# Tracing mutations in a minibinder against holo-[acyl-carrier-protein] synthase

A tryptophan lies among the β-strands of this target site, its broad indole ring accompanied by isoleucine, leucine and valine side chains. The target is holo-[acyl-carrier-protein] synthase from Gammaproteobacteria, and the design is an 80-residue minibinder. All structures and binding effects here are inferred by computation, not observed in experiments.

Target sequence: MIRSIGIDLVARTRIERSLDRFGDRFVSKVLDDRERRRFEKLSGDRIGYLARRFAGKEAVAKALGTGMRQGVSFKQIGIRKRLDGSPWVELVGAALTRLGTDHIHISLSDEREYAIAWVVIEFSGG

Starting binder sequence: SATVTFKLKDKDGKKITIRVEFKDNKVVKVEYKGDVSDKIEMMVKELMRYPLPPEVFAKALKKAFEELLNMEVEVELKKN

Folding the sequences together gives this model.
């Protein structure tokens, strides 16, 4: 049974502008330590990586019902990859508390101009 | 205007058709055929809140249906 859905759509140009204006401060705000280490080692599309994480984390926060408020922050939401490349969500702190025992799922797509994230939270015990 | 048609097939072979009509980048009509789950309907309703080019809408939902619902998805886009 579906508890909630969150979606967010981010234009790549907005990520580019945020990087141009705020640099490392923006990266540190959005990425947790594991994501940042991966970001620093990227040889390719850094904008796409940031855009997908930004959109994904916003979608998670929407699905939790909080936005980036009520103690929920970007760093509490980790977007991880399985060996097959599929994304999954790791939560800590207030974000984890808000999820409780329910199940969270994420899908990320990357189009020319946009990163689009889908989050579905399902009640446990279904 | 444009029409995006999703033809979905679940693991049991059940077939569902979703037809989405656009005027410019705005969804103006959605038609469902088959036994459409609450998850599918909610995903469509949430994405249609965003003004998106039909091709972006189609690709985003196709990927979501495949990854989140494990469905086989074929998409057809027709422009007038």
């Amino acid at each position: 049974m579906i508890r909630s859905i969150g979606i967010d759509l981010v234009a790549r140009t907005r990520i580019e502008r945020s990087l141009d204006r705020f640099g490392d401060r923006f990266v540190s705000k959005v990425l947790d330590d594991r994501e940042r280490r991966r970001f620093e080692k990227l040889s390719g599309d850094r904008i796409g990586y940031l855009a997908r994480r930004f959109a994904g984390k916003e979608a998670v926060a929407k699905a939790l019902g909080t936005g980036m408020r009520q103690g929920v922050s970007f760093k509490q939401i980790g977007i991880r990859k399985r060996l097959d490349g599929s994304p999954w969500v790791e939560l800590v702190g207030a974000a984890l508390t808000r999820l409780g025992t329910d199940h969270i799922h994420i899908s990320l797509s990357d189009e020319r101009e946009y990163a689009i994230a889908w989050v579905v939270i399902e009640f446990s015990g279904g | 205007s444009a029409t995006v048609t999703f033809k979905l097939k679940d693991k049991d072979g059940k077939k569902i058709t979703i037809r989405v009509e656009f005027k410019d980048n705005k969804v103006v009509k959605v038609e469902y055929k088959g036994d459409v789950s609450d998850k599918i309907e909610m995903m469509v309703k949430e994405l249609m809140r965003y003004p998106l080019p039909p091709e972006v809408f189609a690709k985003a939902l196709k990927k979501a249906f495949e990854e989140l619902l494990n469905m086989e998805v074929e998409v057809e886009l027709k422009k007038n």

The binder's first helix lies against target Ile2, Ile5, Ile7 and Trp118, and the following loop reaches target Ile7 and Leu9. Its second helix covers target Trp118, Ile116 and much of the stretch from His105 to Glu111. Every mutation is made in the binder, on the best design so far.

## Met43→Ile and Tyr50→Arg

With Met43→Ile and Tyr50→Arg, the predicted interface is worse than the starting one. In the starting binder, Met43 of the first helix rests on target Trp118, while Tyr50 in the loop lies against target Ile7 and hydrogen-bonds to its backbone. The variant cannot be placed reliably on the target. A branched isoleucine or a charged arginine may disturb this nonpolar packing, but their effects cannot be separated. Neither is kept.

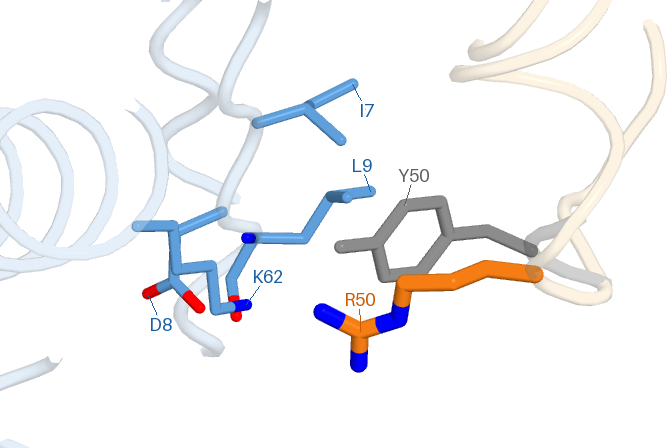
Tyr50→Arg, with the old side chain in gray, the new one in orange, and target Ile7, Asp8, Leu9 and Lys62 in blue. Throughout, dashed lines are the polar contacts of just the one model drawn; only those that persist from model to model count as bonds in the text.

## Lys59→Arg and Lys63→Ser

Judged against the starting design, Lys59→Arg with Lys63→Ser leaves predicted binding about the same. Both sit in the second helix. Arginine keeps the positive charge and the salt bridge to target Glu111. The short serine loses lysine's hydrogen bond to the backbone of target Leu108 and only grazes that strand, which suggests the bond is dispensable in this setting. The starting design stays.

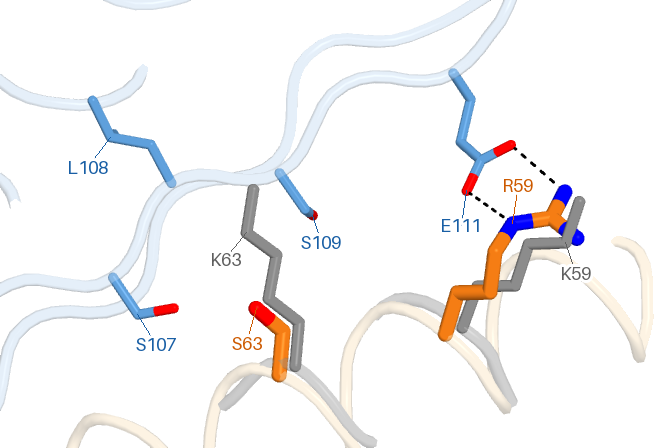
Lys63→Ser and Lys59→Arg beside target Ser107, Leu108, Ser109 and Glu111.

## Val56→Ile and Leu61→Ser

Binding with Val56→Ile and Leu61→Ser is predicted to hold roughly steady. In the second helix, isoleucine settles against target Glu111, Tyr114 and Ile116, which valine only brushes. Serine, meanwhile, gives up most of leucine's contact with target Trp118. A gain and a loss may be cancelling, or both may matter little. Neither mutation is carried forward.

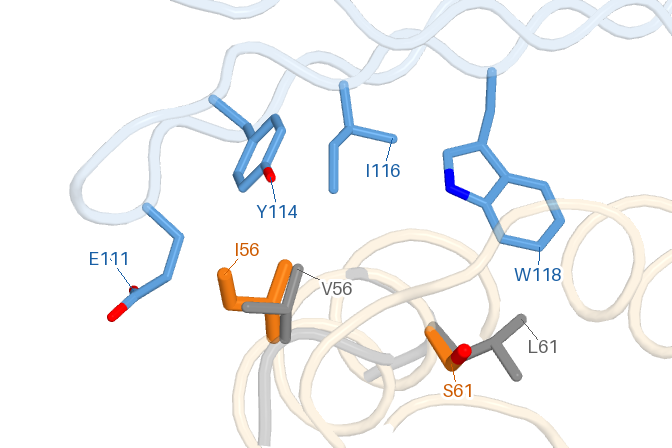
Val56→Ile and Leu61→Ser with target Glu111, Tyr114, Ile116 and Trp118.

## Met43→Gln, Leu47→Glu and Ala60→Glu

This variant's computed affinity sinks below that of the starting design. Binder Met43 and Leu47 normally cover target Trp118, with Leu47 also meeting target Ile7, and binder Ala60 sits on target Ile116. No dependable binding arrangement emerges after the change. Burying polar groups, especially carboxylates, means stripping away their water, a plausible cost on this greasy surface. All three mutations are dropped.

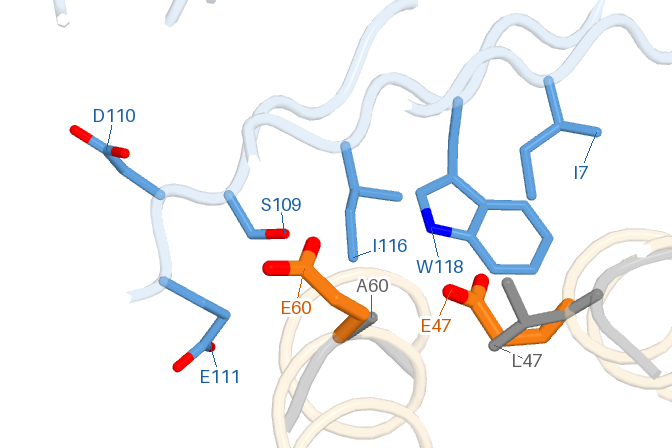
Ala60→Glu and Leu47→Glu, laid onto the earlier design's pose, near target Ile7, Glu111, Ile116 and Trp118.

## Leu61→Trp, Ala64→Gln and Glu67→Leu

Should the binder carry these three second-helix mutations, its affinity is expected to fall. Beforehand, binder Leu61 and Ala64 touch target Trp118, and binder Glu67 hydrogen-bonds to target Ser107. The variant's position on the target is uncertain. The two larger side chains may crowd the indole, and leucine's side chain cannot form glutamate's hydrogen bond. The starting design remains in place.

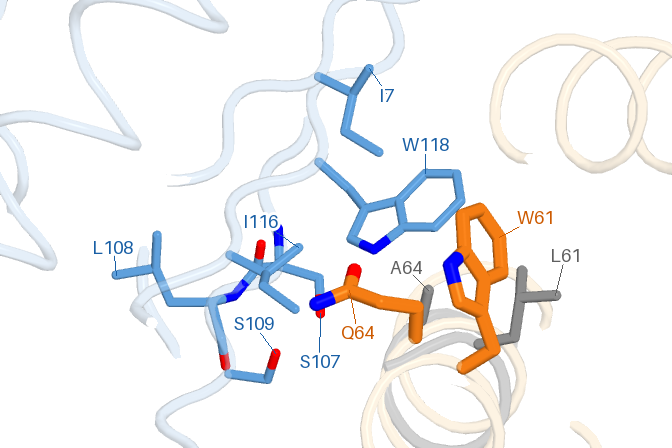
Ala64→Gln and Leu61→Trp, superimposed on the earlier design's pose, with target Ile7, Ser107, Ile116 and Trp118.

## Lys39→Leu

Engineered into the starting design, Lys39→Leu tightens predicted binding. The lysine, in the first helix, leans on target Ile2 and forms a salt bridge with target Glu122. Leucine keeps only the Ile2 contact, so a nonpolar partner for that residue may be worth more than the charge pair.

Elsewhere, binder Leu68 gains contact with target Trp118, binder Lys59 loses its bridge to target Glu111, and binder Lys63 stops packing against target Leu108. These shifts may contribute too. This becomes the best design so far.

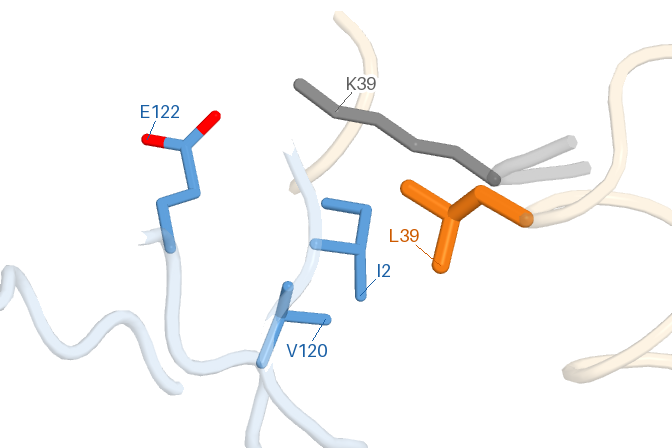
Lys39→Leu near target Ile2, Val120 and Glu122.

## Leu39→Val and Ala60→Asn

With Leu39→Val and Ala60→Asn, the modelled interface is better than that of the best design so far. Valine still meets target Ile2. Asparagine, in the second helix, keeps alanine's contact with target Ile116 and adds a hydrogen bond to target Glu111, chemistry that seems suited to a border between nonpolar and polar surface.

Binder Lys59 also regains its salt bridge and binder Leu68 reaches target Val120, while binder Lys63 comes away from target Ser109. This variant alone cannot apportion the credit. Both mutations are carried forward.

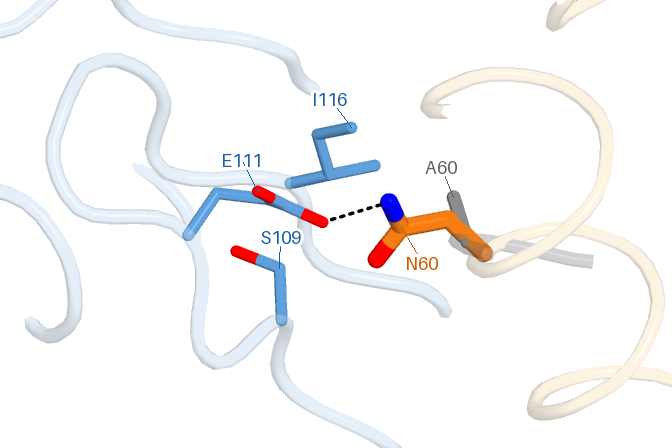
Ala60→Asn with target Ser109, Glu111 and Ile116.

## Glu46→Leu

Predicted binding with Glu46→Leu worsens sharply. At this stage the first-helix glutamate lies against target Ile7, and leucine does the same. Although a nonpolar side chain looks like a natural partner for isoleucine, the outcome is poor, and the contacts do not explain why. The design keeps its glutamate.

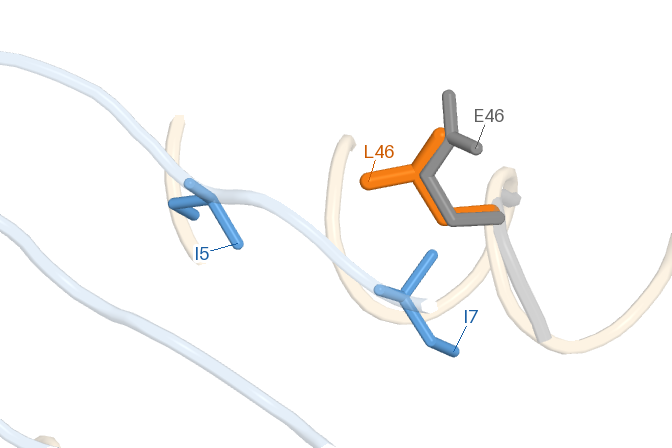
Glu46→Leu beside target Ile5 and Ile7.

## Tyr50→Lys, Leu52→Phe and Leu68→Met

Compared with the best design so far, these mutations greatly diminish predicted binding. In the binder's loop, Tyr50 and Leu52 now both touch target Leu9, with Leu52 also reaching target Tyr114. Leu68, in the second helix, nestles among target His105, Ile106, Ser107, Trp118 and Val120. The variant has no trustworthy bound model, so the trouble could lie in either patch or both. It is set aside.

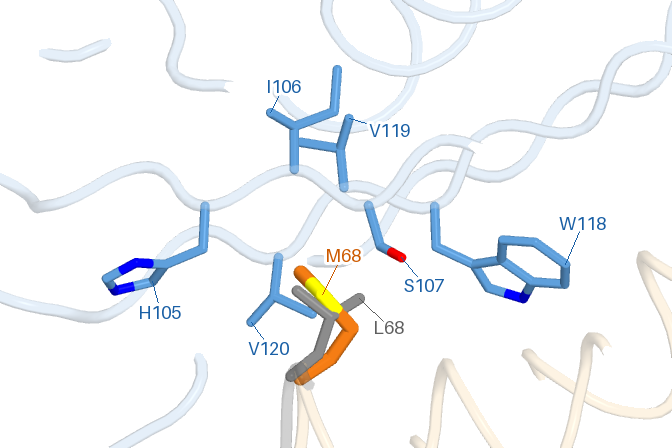
Leu68→Met among target His105, Ile106, Ser107, Trp118 and Val120.

## Ala64→Gly

The Ala64→Gly variant's computed affinity drops far below that of the best design so far. Alanine's methyl group rests on target Trp118, whereas glycine hardly reaches it. Binder Asn60 gains hydrogen bonds with target Ser109 and Trp118, the latter involving backbone, yet these do not make up the difference. Lost packing and glycine's tendency to destabilize helices are both likely costs. Alanine stays.

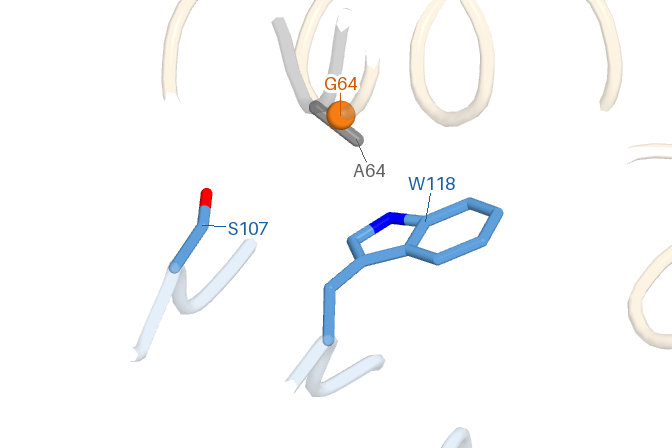
Ala64→Gly next to target Ser107 and Trp118.

## Tyr50→Phe

If the binder carries Tyr50→Phe, its affinity is predicted to fall. The mutation removes only the hydroxyl from this loop residue, and either ring lies against target Leu9. The hydroxyl therefore seems useful, although the contacts give no reason: the starting design's hydrogen bond to target Ile7 is no longer evident at this stage. Tyrosine is retained.

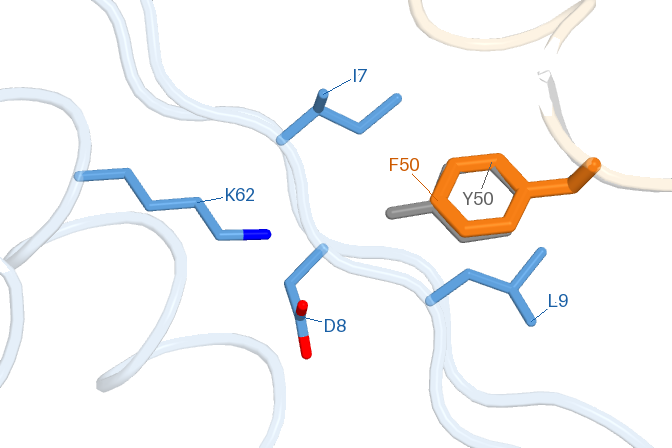
Tyr50→Phe with target Ile7, Asp8, Leu9 and Lys62.

## Asn60→Ala

Introduced into the best design so far, Asn60→Ala loosens modelled binding. Alanine still touches target Ile116 but cannot hydrogen-bond to target Glu111. Because binder Val39 is unchanged, this reversal isolates the asparagine and indicates that it contributes in its own right, probably through its amide. Asparagine is kept.

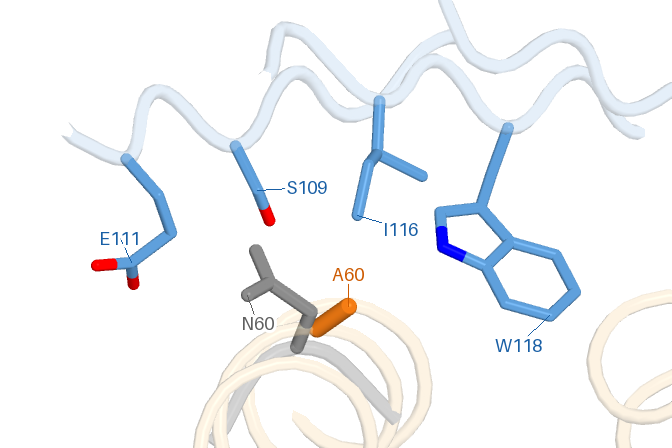
Asn60→Ala near target Ser109, Glu111, Ile116 and Trp118.

## Tyr50→Leu and Leu52→Ile

The computed interface for Tyr50→Leu with Leu52→Ile is far worse than that of the best design so far. The original loop pair covers target Leu9 and Tyr114, and the variant finds no convincing placement. Both replacements are hydrophobic, which suggests that the loop needs particular shapes as well as nonpolar surface. Neither is adopted.

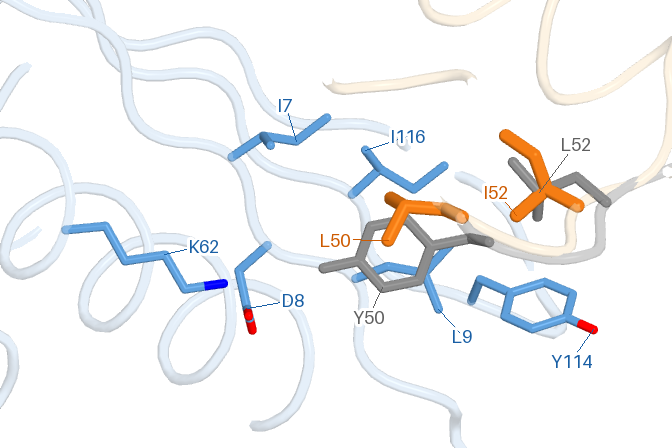
Tyr50→Leu and Leu52→Ile with target Ile7, Leu9, Tyr114 and Ile116.

## Met43→Ile and Ala64→Leu

Judged against the best design so far, Met43→Ile with Ala64→Leu confers much weaker predicted binding. Both positions, one on each helix, still contact target Trp118. Binder Asn60 gains a hydrogen bond to target Ser109, while binder Leu52 loses target Tyr114. Extra bulk or branching over the indole may shift the binder's seating, though neither mutation can be singled out. Both are discarded.

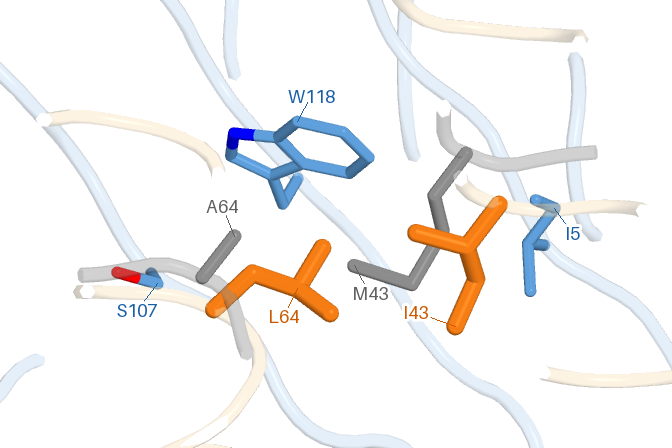
Met43→Ile and Ala64→Leu around target Ile5, Ser107 and Trp118.

## Asn60→Tyr

Binding with Asn60→Tyr is expected to worsen greatly. Tyrosine preserves the hydrogen bond to target Glu111 and spreads across target Leu9, Ser109, Glu111 and Ile116. However, binder Leu52 loses target Tyr114, and binder Lys59 loses its salt bridge to target Glu111. The large ring seems to win its contacts at its neighbors' expense, so asparagine stays.

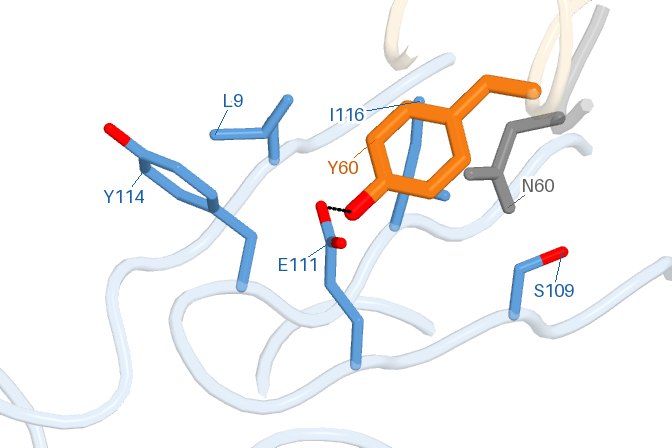
Asn60→Tyr among target Leu9, Ser109, Glu111, Tyr114 and Ile116.

## Met43→Leu, Lys59→His and Ala64→Gln

This variant's predicted affinity sinks far below that of the best design so far. Before the change, binder Met43 and Ala64 rest on target Trp118, and binder Lys59 pairs with target Asp110 and Glu111. The new contacts cannot be read with confidence. Histidine, shorter and mostly neutral, probably replaces those salt bridges poorly, and glutamine may be too large for alanine's space. None is retained.

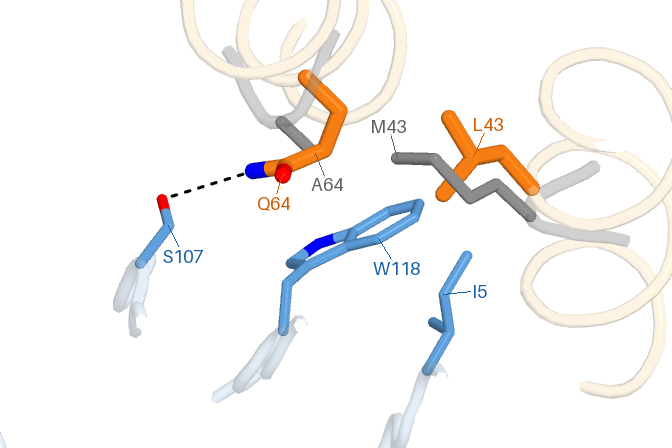
Met43→Leu and Ala64→Gln near target Ile5, Ser107 and Trp118.

## Thr5→Ile, Met42→Arg and Glu46→Leu

Should the binder carry these three mutations, its affinity is predicted to rise substantially. Binder position 5, in the first strand, has no lasting target contact before or after. In the first helix, Arg42 lies against target Ile5 as methionine does, presumably using its hydrocarbon stem. Binder Leu46 spans target Ile5, Ile7 and Trp118, where glutamate meets only Ile7. Binder Asn60 also switches its hydrogen bond from target Glu111 to target Trp118.

Glu46→Leu alone is strongly unfavorable in the predictions, so its company matters. The other mutations may let leucine settle further onto the hydrophobic patch, but none of the three can claim the gain alone. All are carried forward.

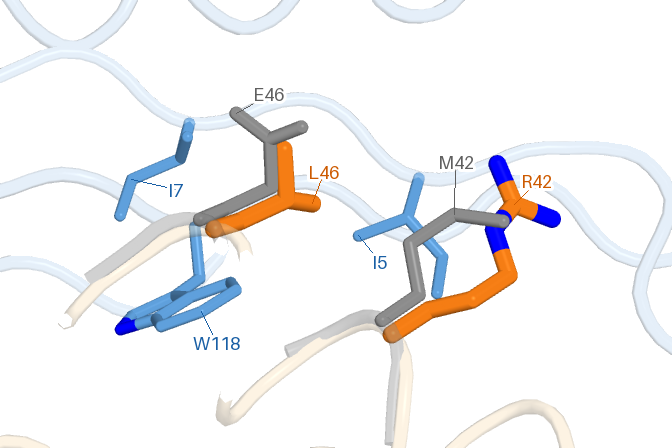
Glu46→Leu and Met42→Arg with target Ile5, Ile7 and Trp118.

## Tyr50→Gln

Built into the best design so far, Tyr50→Gln markedly loosens predicted binding. The loop tyrosine now bridges target Ile7 and Leu9, while glutamine retains only Leu9. A flexible polar side chain is probably a poor substitute for a broad ring on these residues. Tyrosine stays.

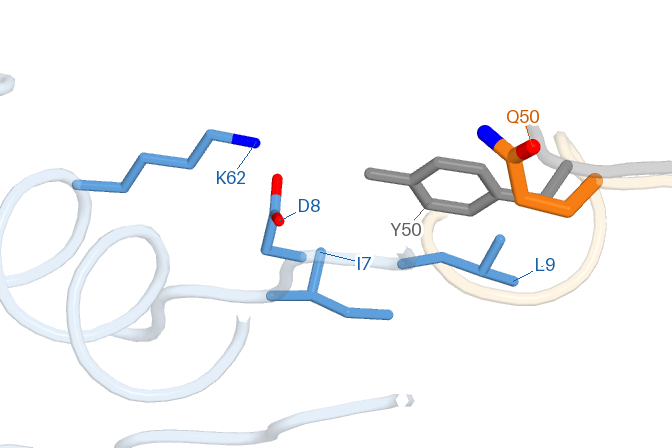
Tyr50→Gln beside target Ile7, Asp8, Leu9 and Lys62.

## The final design

The best design overall carries Thr5→Ile, Lys39→Val, Met42→Arg, Glu46→Leu and Ala60→Asn. Its predicted binding is far better than that of the starting design, and its interface is modelled with confidence.

Final binder sequence: SATVIFKLKDKDGKKITIRVEFKDNKVVKVEYKGDVSDVIERMVKLLMRYPLPPEVFAKNLKKAFEELLNMEVEVELKKN

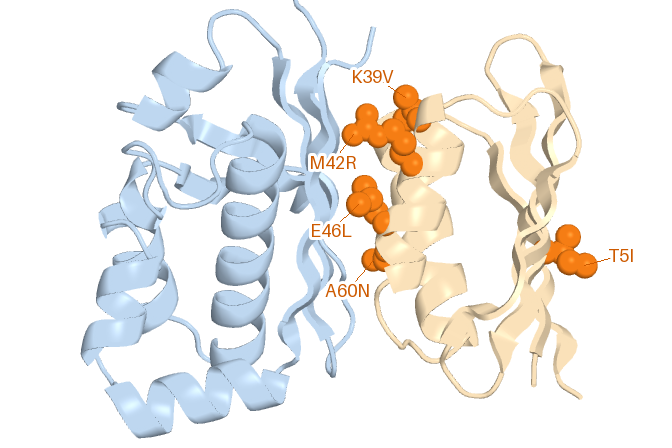
The whole final complex, with the target in pale blue, the binder in pale orange, and side chains that differ from the start as orange spheres.

## What this target wants from a binder

The predictions favor a closely fitted nonpolar cover over target Trp118, Ile5 and Ile7, supplied by binder Met43, Leu46, Leu47, Leu61, Ala64 and Leu68. Alanine suits position 64: glycine fares much worse, and larger residues appear only in losing combinations. Leucine at 46 is favored only alongside binder Ile5 and Arg42.

Around this core, the predictions favor leucine or valine at binder position 39 against target Ile2, and tyrosine at 50 against target Ile7 and Leu9, with binder Leu52 beside it. At position 60 they prefer a compact hydrogen-bonding asparagine to alanine or tyrosine. Binder Lys63 and Glu67 add hydrogen bonds to target Leu108 and Ser107, respectively, though positions 56, 59, 61 and 63 tolerate some paired changes.

The computed results argue against combining polar replacements over the hydrophobic patch, crowding the tryptophan, or reshaping the tyrosine loop. They also caution against judging a side chain by its own contacts alone, since its neighbors may lose theirs.